The target is a 4-fold beta flower domain-containing protein from Actinomycetes: MTPIDGPRGDVVGWLEDGEYLRDLRGAVIGWLYDDVVHGRRGQHVGYFNDGLFRDNRGAVVGWIEGASGGPVKPVCHVRPVTPVRQVRPVRAVRHVRQVRAARQIAWSTTSFDEWLRLS

The starting design is a 92-residue helical minibinder: GSEEAMKEIEREMGKIPEEDKEQAEDILEEIFSGELSLETIEEFREFHEEYLENLENDKNVDPKEKEEHIKALKFLLRILDIIIEERKREAQ

Predicted starting complex, target first:
Amino acid sequence: MTPIDGPRGDVVGWLEDGEYLRDLRGAVIGWLYDDVVHGRRGQHVGYFNDGLFRDNRGAVVGWIEGASGGPVKPVCHVRPVTPVRQVRPVRAVRHVRQVRAARQIAWSTTSFDEWLRLS
Amino acid sequence: GSEEAMKEIEREMGKIPEEDKEQAEDILEEIFSGELSLETIEEFREFHEEYLENLENDKNVDPKEKEEHIKALKFLLRILDIIIEERKREAQ
């Protein structure tokens, strides 16, 4: 699984197989369809481009190694042990996606977990 | 016993819409292969029950896809109930 880092350089989640977005306990809390991100209930929550996860205001929620075009990257902390993957749930029915917002160079005020679970 | 439970699970799997059946089969294979705790299986059921409730009230999804998904979720929850009850019986 690929670690997803937050604004403080800690891992906030995991990207599995380019499709599944997992929380720190290994539960699937969202899905990636090409560059379109859907949250736990199928809601369209943002986009993934250039190694950056962006919310629907264009602000960065998380990033993977090699990301470019976003806020200044923090120094990453020691990488945690990869969690045991929980069973993949039924994929939520997708909502219609929103028009892509202009990209910001700012961090989102929403955490990666909140973004996928609550948005 | 457990043979009767497995036959009932197969019957319920047969009722799941074709487009959802592969996903349901993958879920069951992982549950049976992983030797998951009863608590874990119960949490998994709770997750899908919560999602079903949210989906039933969701106005932002395609109605045809919603109806099919609701049907599939209801069959999956019945299957999980069978599994949970069998695991409780085995623990006695």

The site is mainly an extended target loop running from V87 to H95, with R40 and R41 alongside. It offers valines and a proline to pack against, backbone groups to hydrogen-bond with, and positively charged arginines. All structures and binding outcomes here come from computed models of the complex, and none is measured. Each mutant is compared with its parent, the best design up to that point.

## Mutant 1: L36V

Is the L36V mutant predicted to have less affinity than the starting design? No, it is predicted to have more, and it becomes the parent. In this binder loop, valine rests against target V87 just as leucine does, and binder I31 now joins in. The shorter side chain may let its neighbour close in on the target.

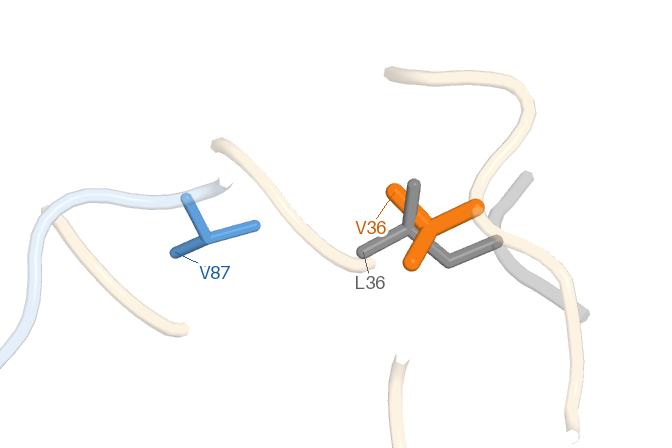
L36V beside target V87, with the old side chain gray, the new one orange and the target blue. Throughout, dashed lines are the polar contacts of just the one model drawn; the discussion ignores those that don't recur across predictions.

## Mutant 2: Q23I+F47Q

Does Q23I+F47Q do anything to predicted binding? Yes, it weakens it greatly, leaving no reliable model of the complex. In the parent, Q23 on helix 2 hydrogen-bonds to the backbone of target R91, while F47 on helix 3 lies against target R40 and P89. Isoleucine cannot make that bond and glutamine has no ring, so either mutation could be responsible.

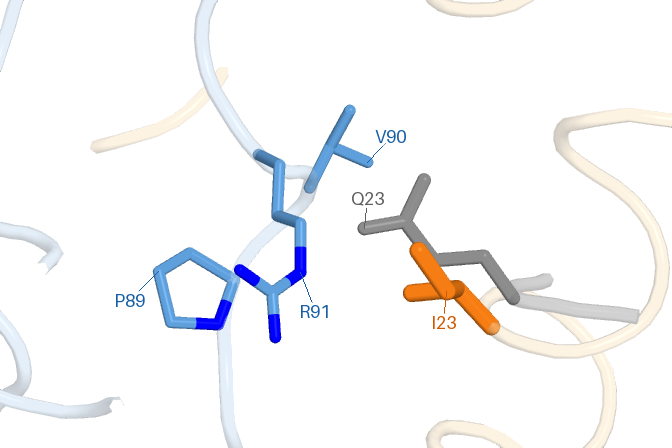
Q23I laid onto the parent's pose, near target P89, V90 and R91.

## Mutant 3: V36A

With V36A, would the binder be expected to hold the target more firmly? No, far less firmly, and its placement becomes uncertain. Alanine is probably too short to reach target V87 as the parent's valine does. Of the three side chains compared here, the middle-sized one fares best.

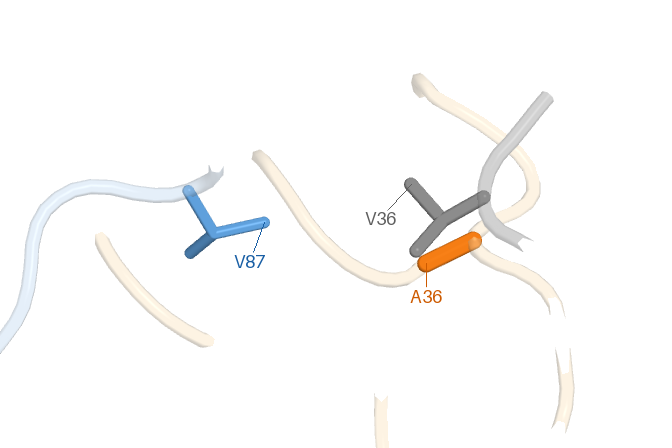
V36A next to target V87.

## Mutant 4: F44Y+E65Q

Is modelled binding increased, decreased or unchanged by F44Y+E65Q? Sharply decreased, with no dependable bound arrangement. The parent's F44, on helix 3, covers target V87, R88 and P89, and its E65, on helix 4, touches target V93. The added hydroxyl might crowd the loop, but its effect cannot be separated from the loss of charge at binder position 65.

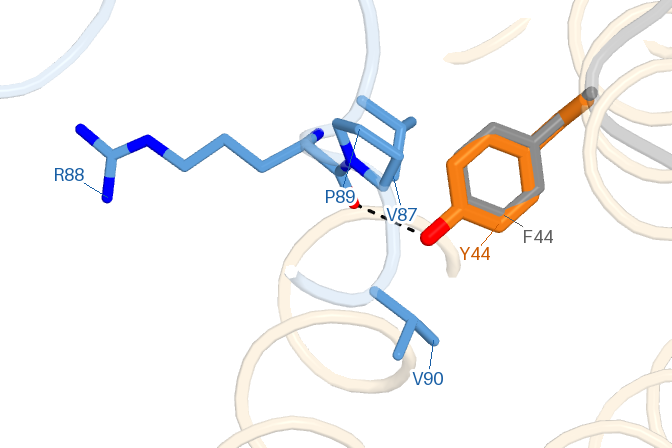
F44Y with target V87, R88, P89 and V90.

## Mutant 5: E30M+H69W

How would you describe the predicted impact of E30M+H69W? Strongly negative, most likely, and the binder finds no convincing position. In the parent, E30 on helix 2 meets target V87, and H69 on helix 4 lies along the same target loop. Tryptophan may be too bulky there, though the swap to methionine could also matter.

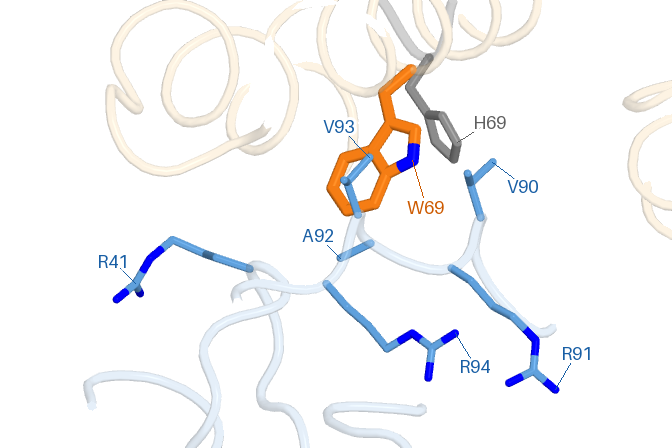
H69W laid onto the parent's pose, among target R41 and V90 through R94.

## Mutant 6: F44D

What is the likely effect of F44D? A large loss in predicted binding, with no trustworthy complex. Aspartate removes the ring that covers target V87, R88 and P89. It may also bury a negative charge near backbone carbonyls, to which it cannot donate a hydrogen bond.

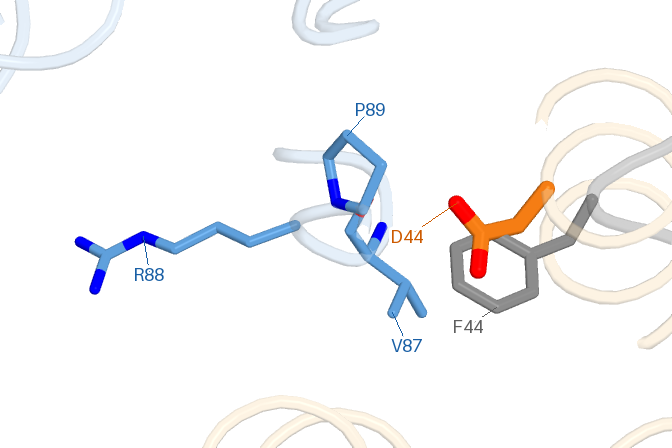
F44D facing target V87, R88 and P89.

## Mutant 7: L73I

Does L73I leave less predicted affinity than the parent has? Yes, it leaves less. L73 on binder helix 4 reaches target V90, whereas isoleucine keeps no consistent contact with the target. The two are the same size, so shape is the likely cause: isoleucine branches closer to the backbone.

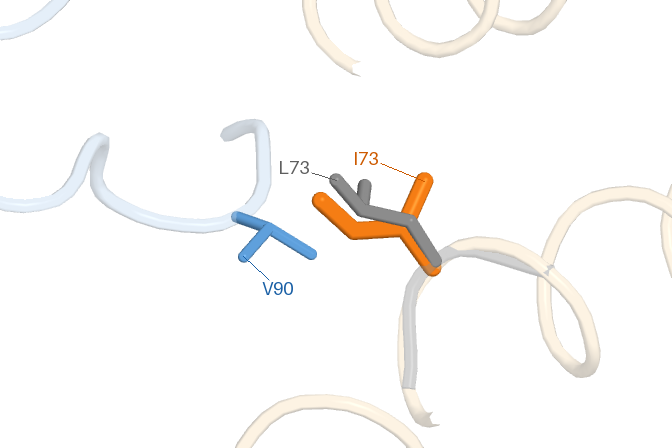
L73I and target V90.

## Mutant 8: I27W

Does I27W affect modelled binding at all? Yes, it weakens it severely, and the binder can no longer be placed reliably. The parent's I27, on helix 2, only grazes target V87 through V90. Light contact need not mean spare room, and tryptophan probably intrudes where the target loop lies.

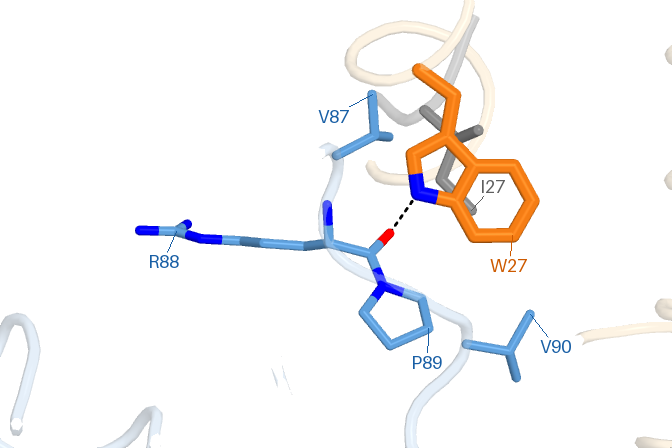
I27W alongside target V87 through V90.

## Mutant 9: V61I

Would V61I give the binder a firmer predicted hold? No, a less firm one. Both side chains at this binder loop position touch target V93, so the contacts do not explain the drop.

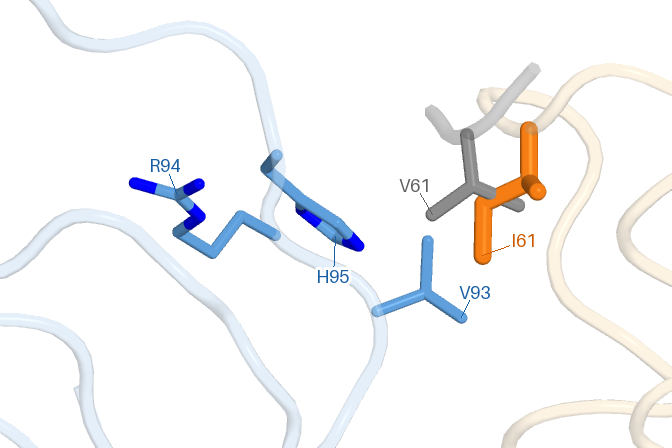
V61I near target V93, R94 and H95.

## Mutant 10: E30K+V61A

Does E30K+V61A leave computed binding increased, decreased or unchanged? Greatly decreased, and no clear bound position emerges. In the parent, E30 touches target V87 and V61 touches target V93. Lysine brings positive charge toward an arginine-rich loop, while alanine trims a hydrophobic contact. Either or both could hurt.

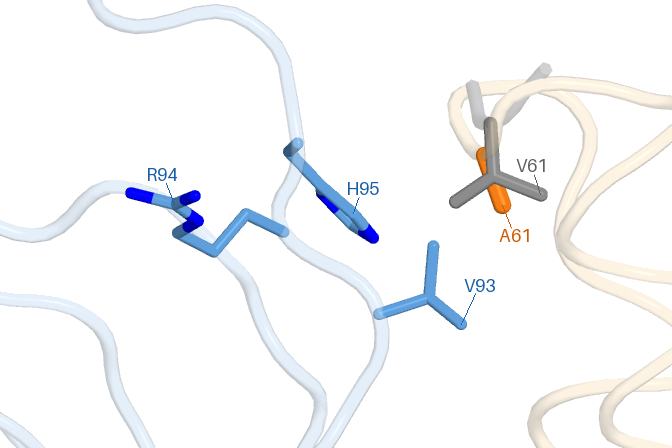
V61A near target V93, R94 and H95.

## Mutant 11: F44N

What impact would you expect F44N to have on binding? A strongly positive one, the prediction says, and this mutant becomes the parent, keeping L36V. Where phenylalanine only packs against the loop, asparagine hydrogen-bonds to the backbone of target V87 and R88 while still touching V87. Binder I27 gains contact with target P89, and binder L73 loses target V90.

The comparison with F44D is instructive. Asparagine has nearly the shape of aspartate, but it is neutral and can both donate and accept hydrogen bonds, which plausibly suits exposed backbone.

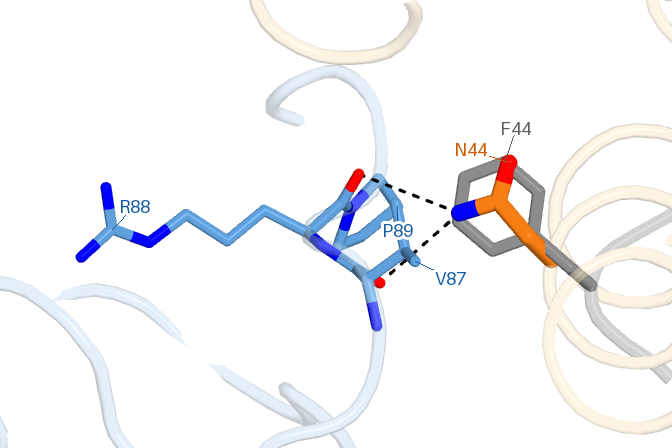
F44N facing target V87, R88 and P89.

## Mutant 12: F47L+D58Y

What is F47L+D58Y likely to do? It is predicted to cost a great deal of binding, leaving the complex poorly defined. Leucine offers target R40 and P89 less surface than F47 does. In a binder loop, tyrosine replaces the small acidic group that hydrogen-bonds to target H95. The pair does not reveal which change matters more.

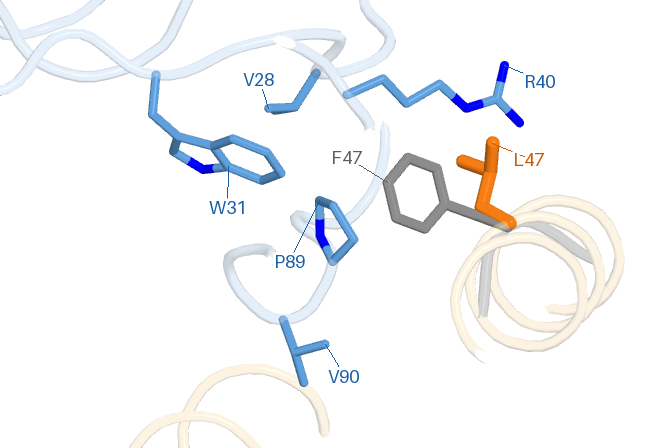
F47L laid onto the parent's pose, with target V28, W31, R40, P89 and V90.

## Mutant 13: N44F+H48M

Does N44F+H48M retain less computed affinity than the parent? Yes, far less, with no credible bound model. Restoring phenylalanine gives up the backbone bonds of N44. Methionine likewise cannot reproduce the bond from H48, on binder helix 3, to the backbone of target V90. Since phenylalanine already ranks well below asparagine, the cost of H48M alone is unclear.

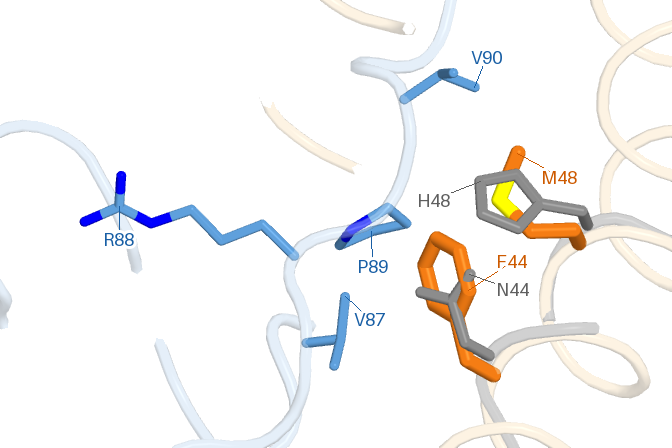
N44F+H48M laid onto the parent's pose, along target V87 through V90.

## Mutant 14: Q23E+E50W

Does Q23E+E50W change predicted binding? Yes, it strengthens it, and both mutations pass into the new parent. E23 keeps glutamine's contact with target V90 and its bond to the R91 backbone, and now also packs against R91. On helix 3, W50 trades a salt bridge to target R40 for packing against R40 and R41. Binder E30 shifts from target V87 to a salt bridge with R88.

Aromatic faces and negative charges both suit arginines, which may explain the gain, but neither mutation can take the credit alone.

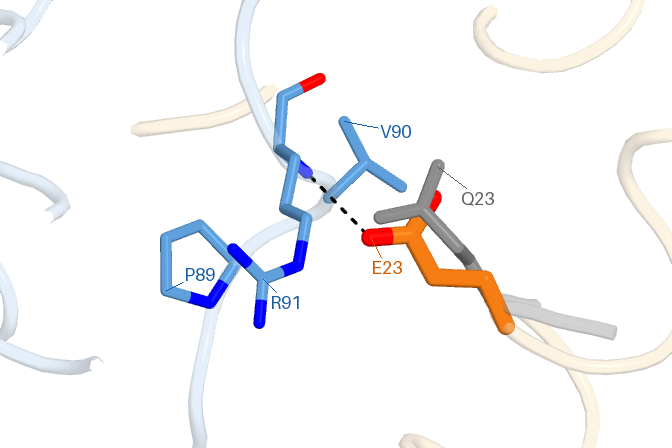
Q23E beside target P89, V90 and R91.

## Mutant 15: D26N

Would a binder carrying D26N be expected to hold on more firmly? No, about as firmly as before, so the parent stays. D26 on helix 2 forms a salt bridge with target R88, while asparagine makes no lasting contact. Binder E30 also loses its bridge to R88 and returns to target V87, which binder V36 and T40 leave. These salt bridges appear dispensable.

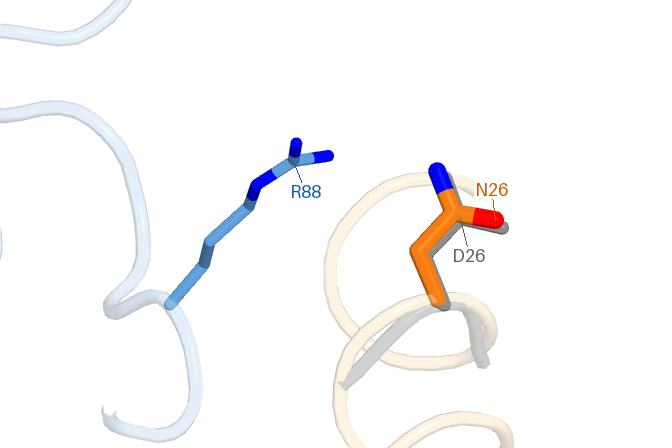
D26N and target R88.

## Mutant 16: D20L+N54S

Would you class predicted binding after D20L+N54S as increased, decreased or unchanged? Increased, and this mutant becomes the parent. Binder loop position 20 has no stable target contact before or after, and serine on helix 3 only brushes target R41, where asparagine packs. Elsewhere, binder H69 gains a hydrogen bond to the backbone of target R91, and binder T40 loses target V87. The mutated residues' own contacts do not explain the gain, which may be indirect.

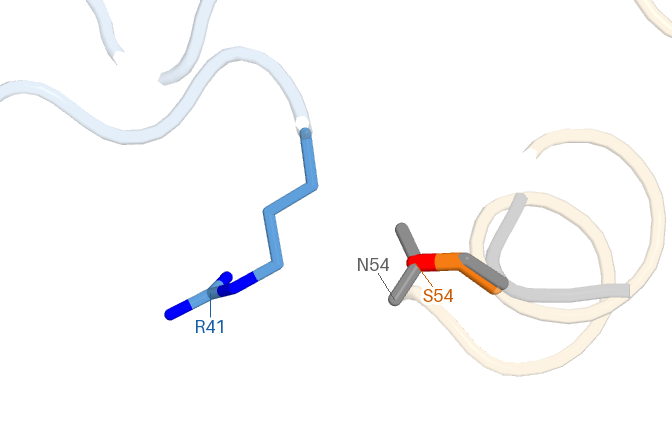
N54S next to target R41.

## Mutant 17: E23Q+N60Q

How would you describe the impact of E23Q+N60Q on modelled binding? Negligible, most likely, and neither mutation is kept. Q23 loses contact with target V90 but preserves the bond to the R91 backbone. In the binder loop, Q60 touches target H95 as asparagine does. Barring offsetting effects, the charge at binder position 23 seems to matter little.

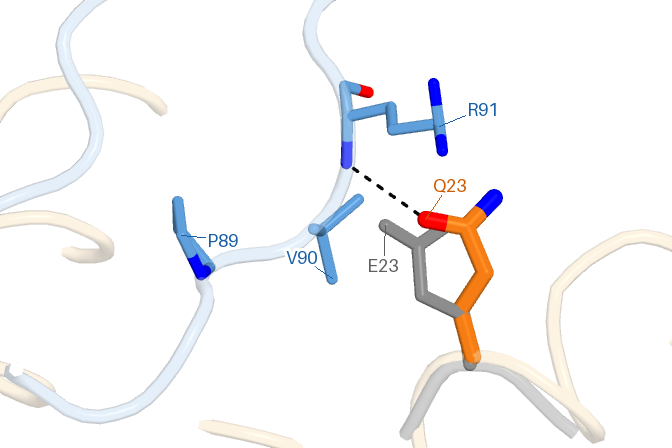
E23Q beside target P89, V90 and R91.

## Mutant 18: F47W

What is the likely effect of F47W? No real change in predicted binding, so F47 stays. Tryptophan preserves the packing against target R40 and P89 and also reaches target W31. There appears to be room for a larger ring, but the added contact brings no clear benefit.

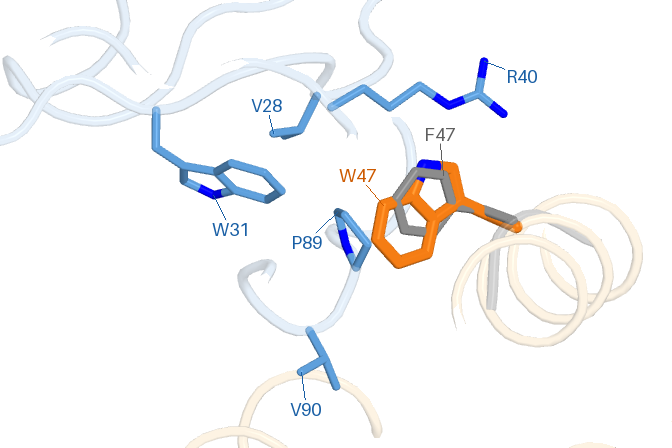
F47W with target V28, W31, R40, P89 and V90.

## The resulting design

The best design overall is mutant 16, which carries D20L+Q23E+L36V+F44N+E50W+N54S and is predicted to bind far better than the start, in a confidently modelled complex.

Its sequence is: GSEEAMKEIEREMGKIPEELKEEAEDILEEIFSGEVSLETIEENREFHEWYLESLENDKNVDPKEKEEHIKALKFLLRILDIIIEERKREAQ

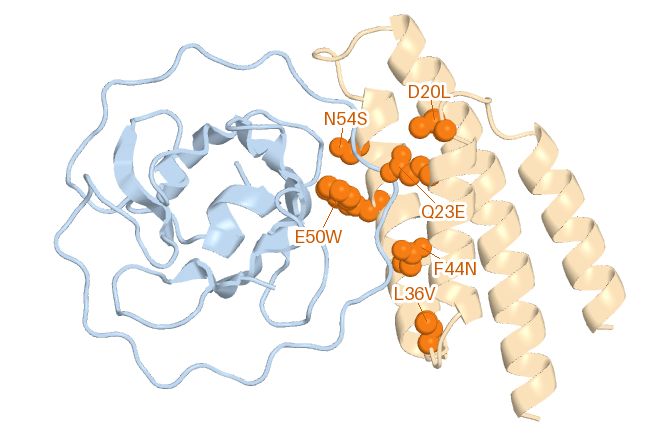
The whole final complex, with the target pale blue, the binder pale orange and side chains that differ from the start as orange spheres.

## What this target wants

The predictions favor a binder that hydrogen-bonds to the target loop's backbone. The clearest case is asparagine at binder position 44, which does far better than phenylalanine or aspartate. Binder E23 (or Q23), H48, Y51 and H69 continue the pattern along target V90 to V93, although no single mutation isolates their contributions.

Around those bonds, the models favor closely fitted hydrophobic side chains: valine at binder position 36 against target V87, valine at 61 against target V93, and isoleucine rather than tryptophan at 27. Binder position 47 accepts phenylalanine or tryptophan against target R40 and P89. Binder W50 lies against target R40 and R41, though its benefit is seen only together with Q23E.

The predictions argue against a negative charge at binder position 44, a bulky ring at 27 and alanine at 36. Even the conservative V61I and L73I lower predicted binding, whereas salt bridges to target R88 can be lost with little effect. Side-chain shape and backbone hydrogen bonds appear to deserve attention before charge pairing does.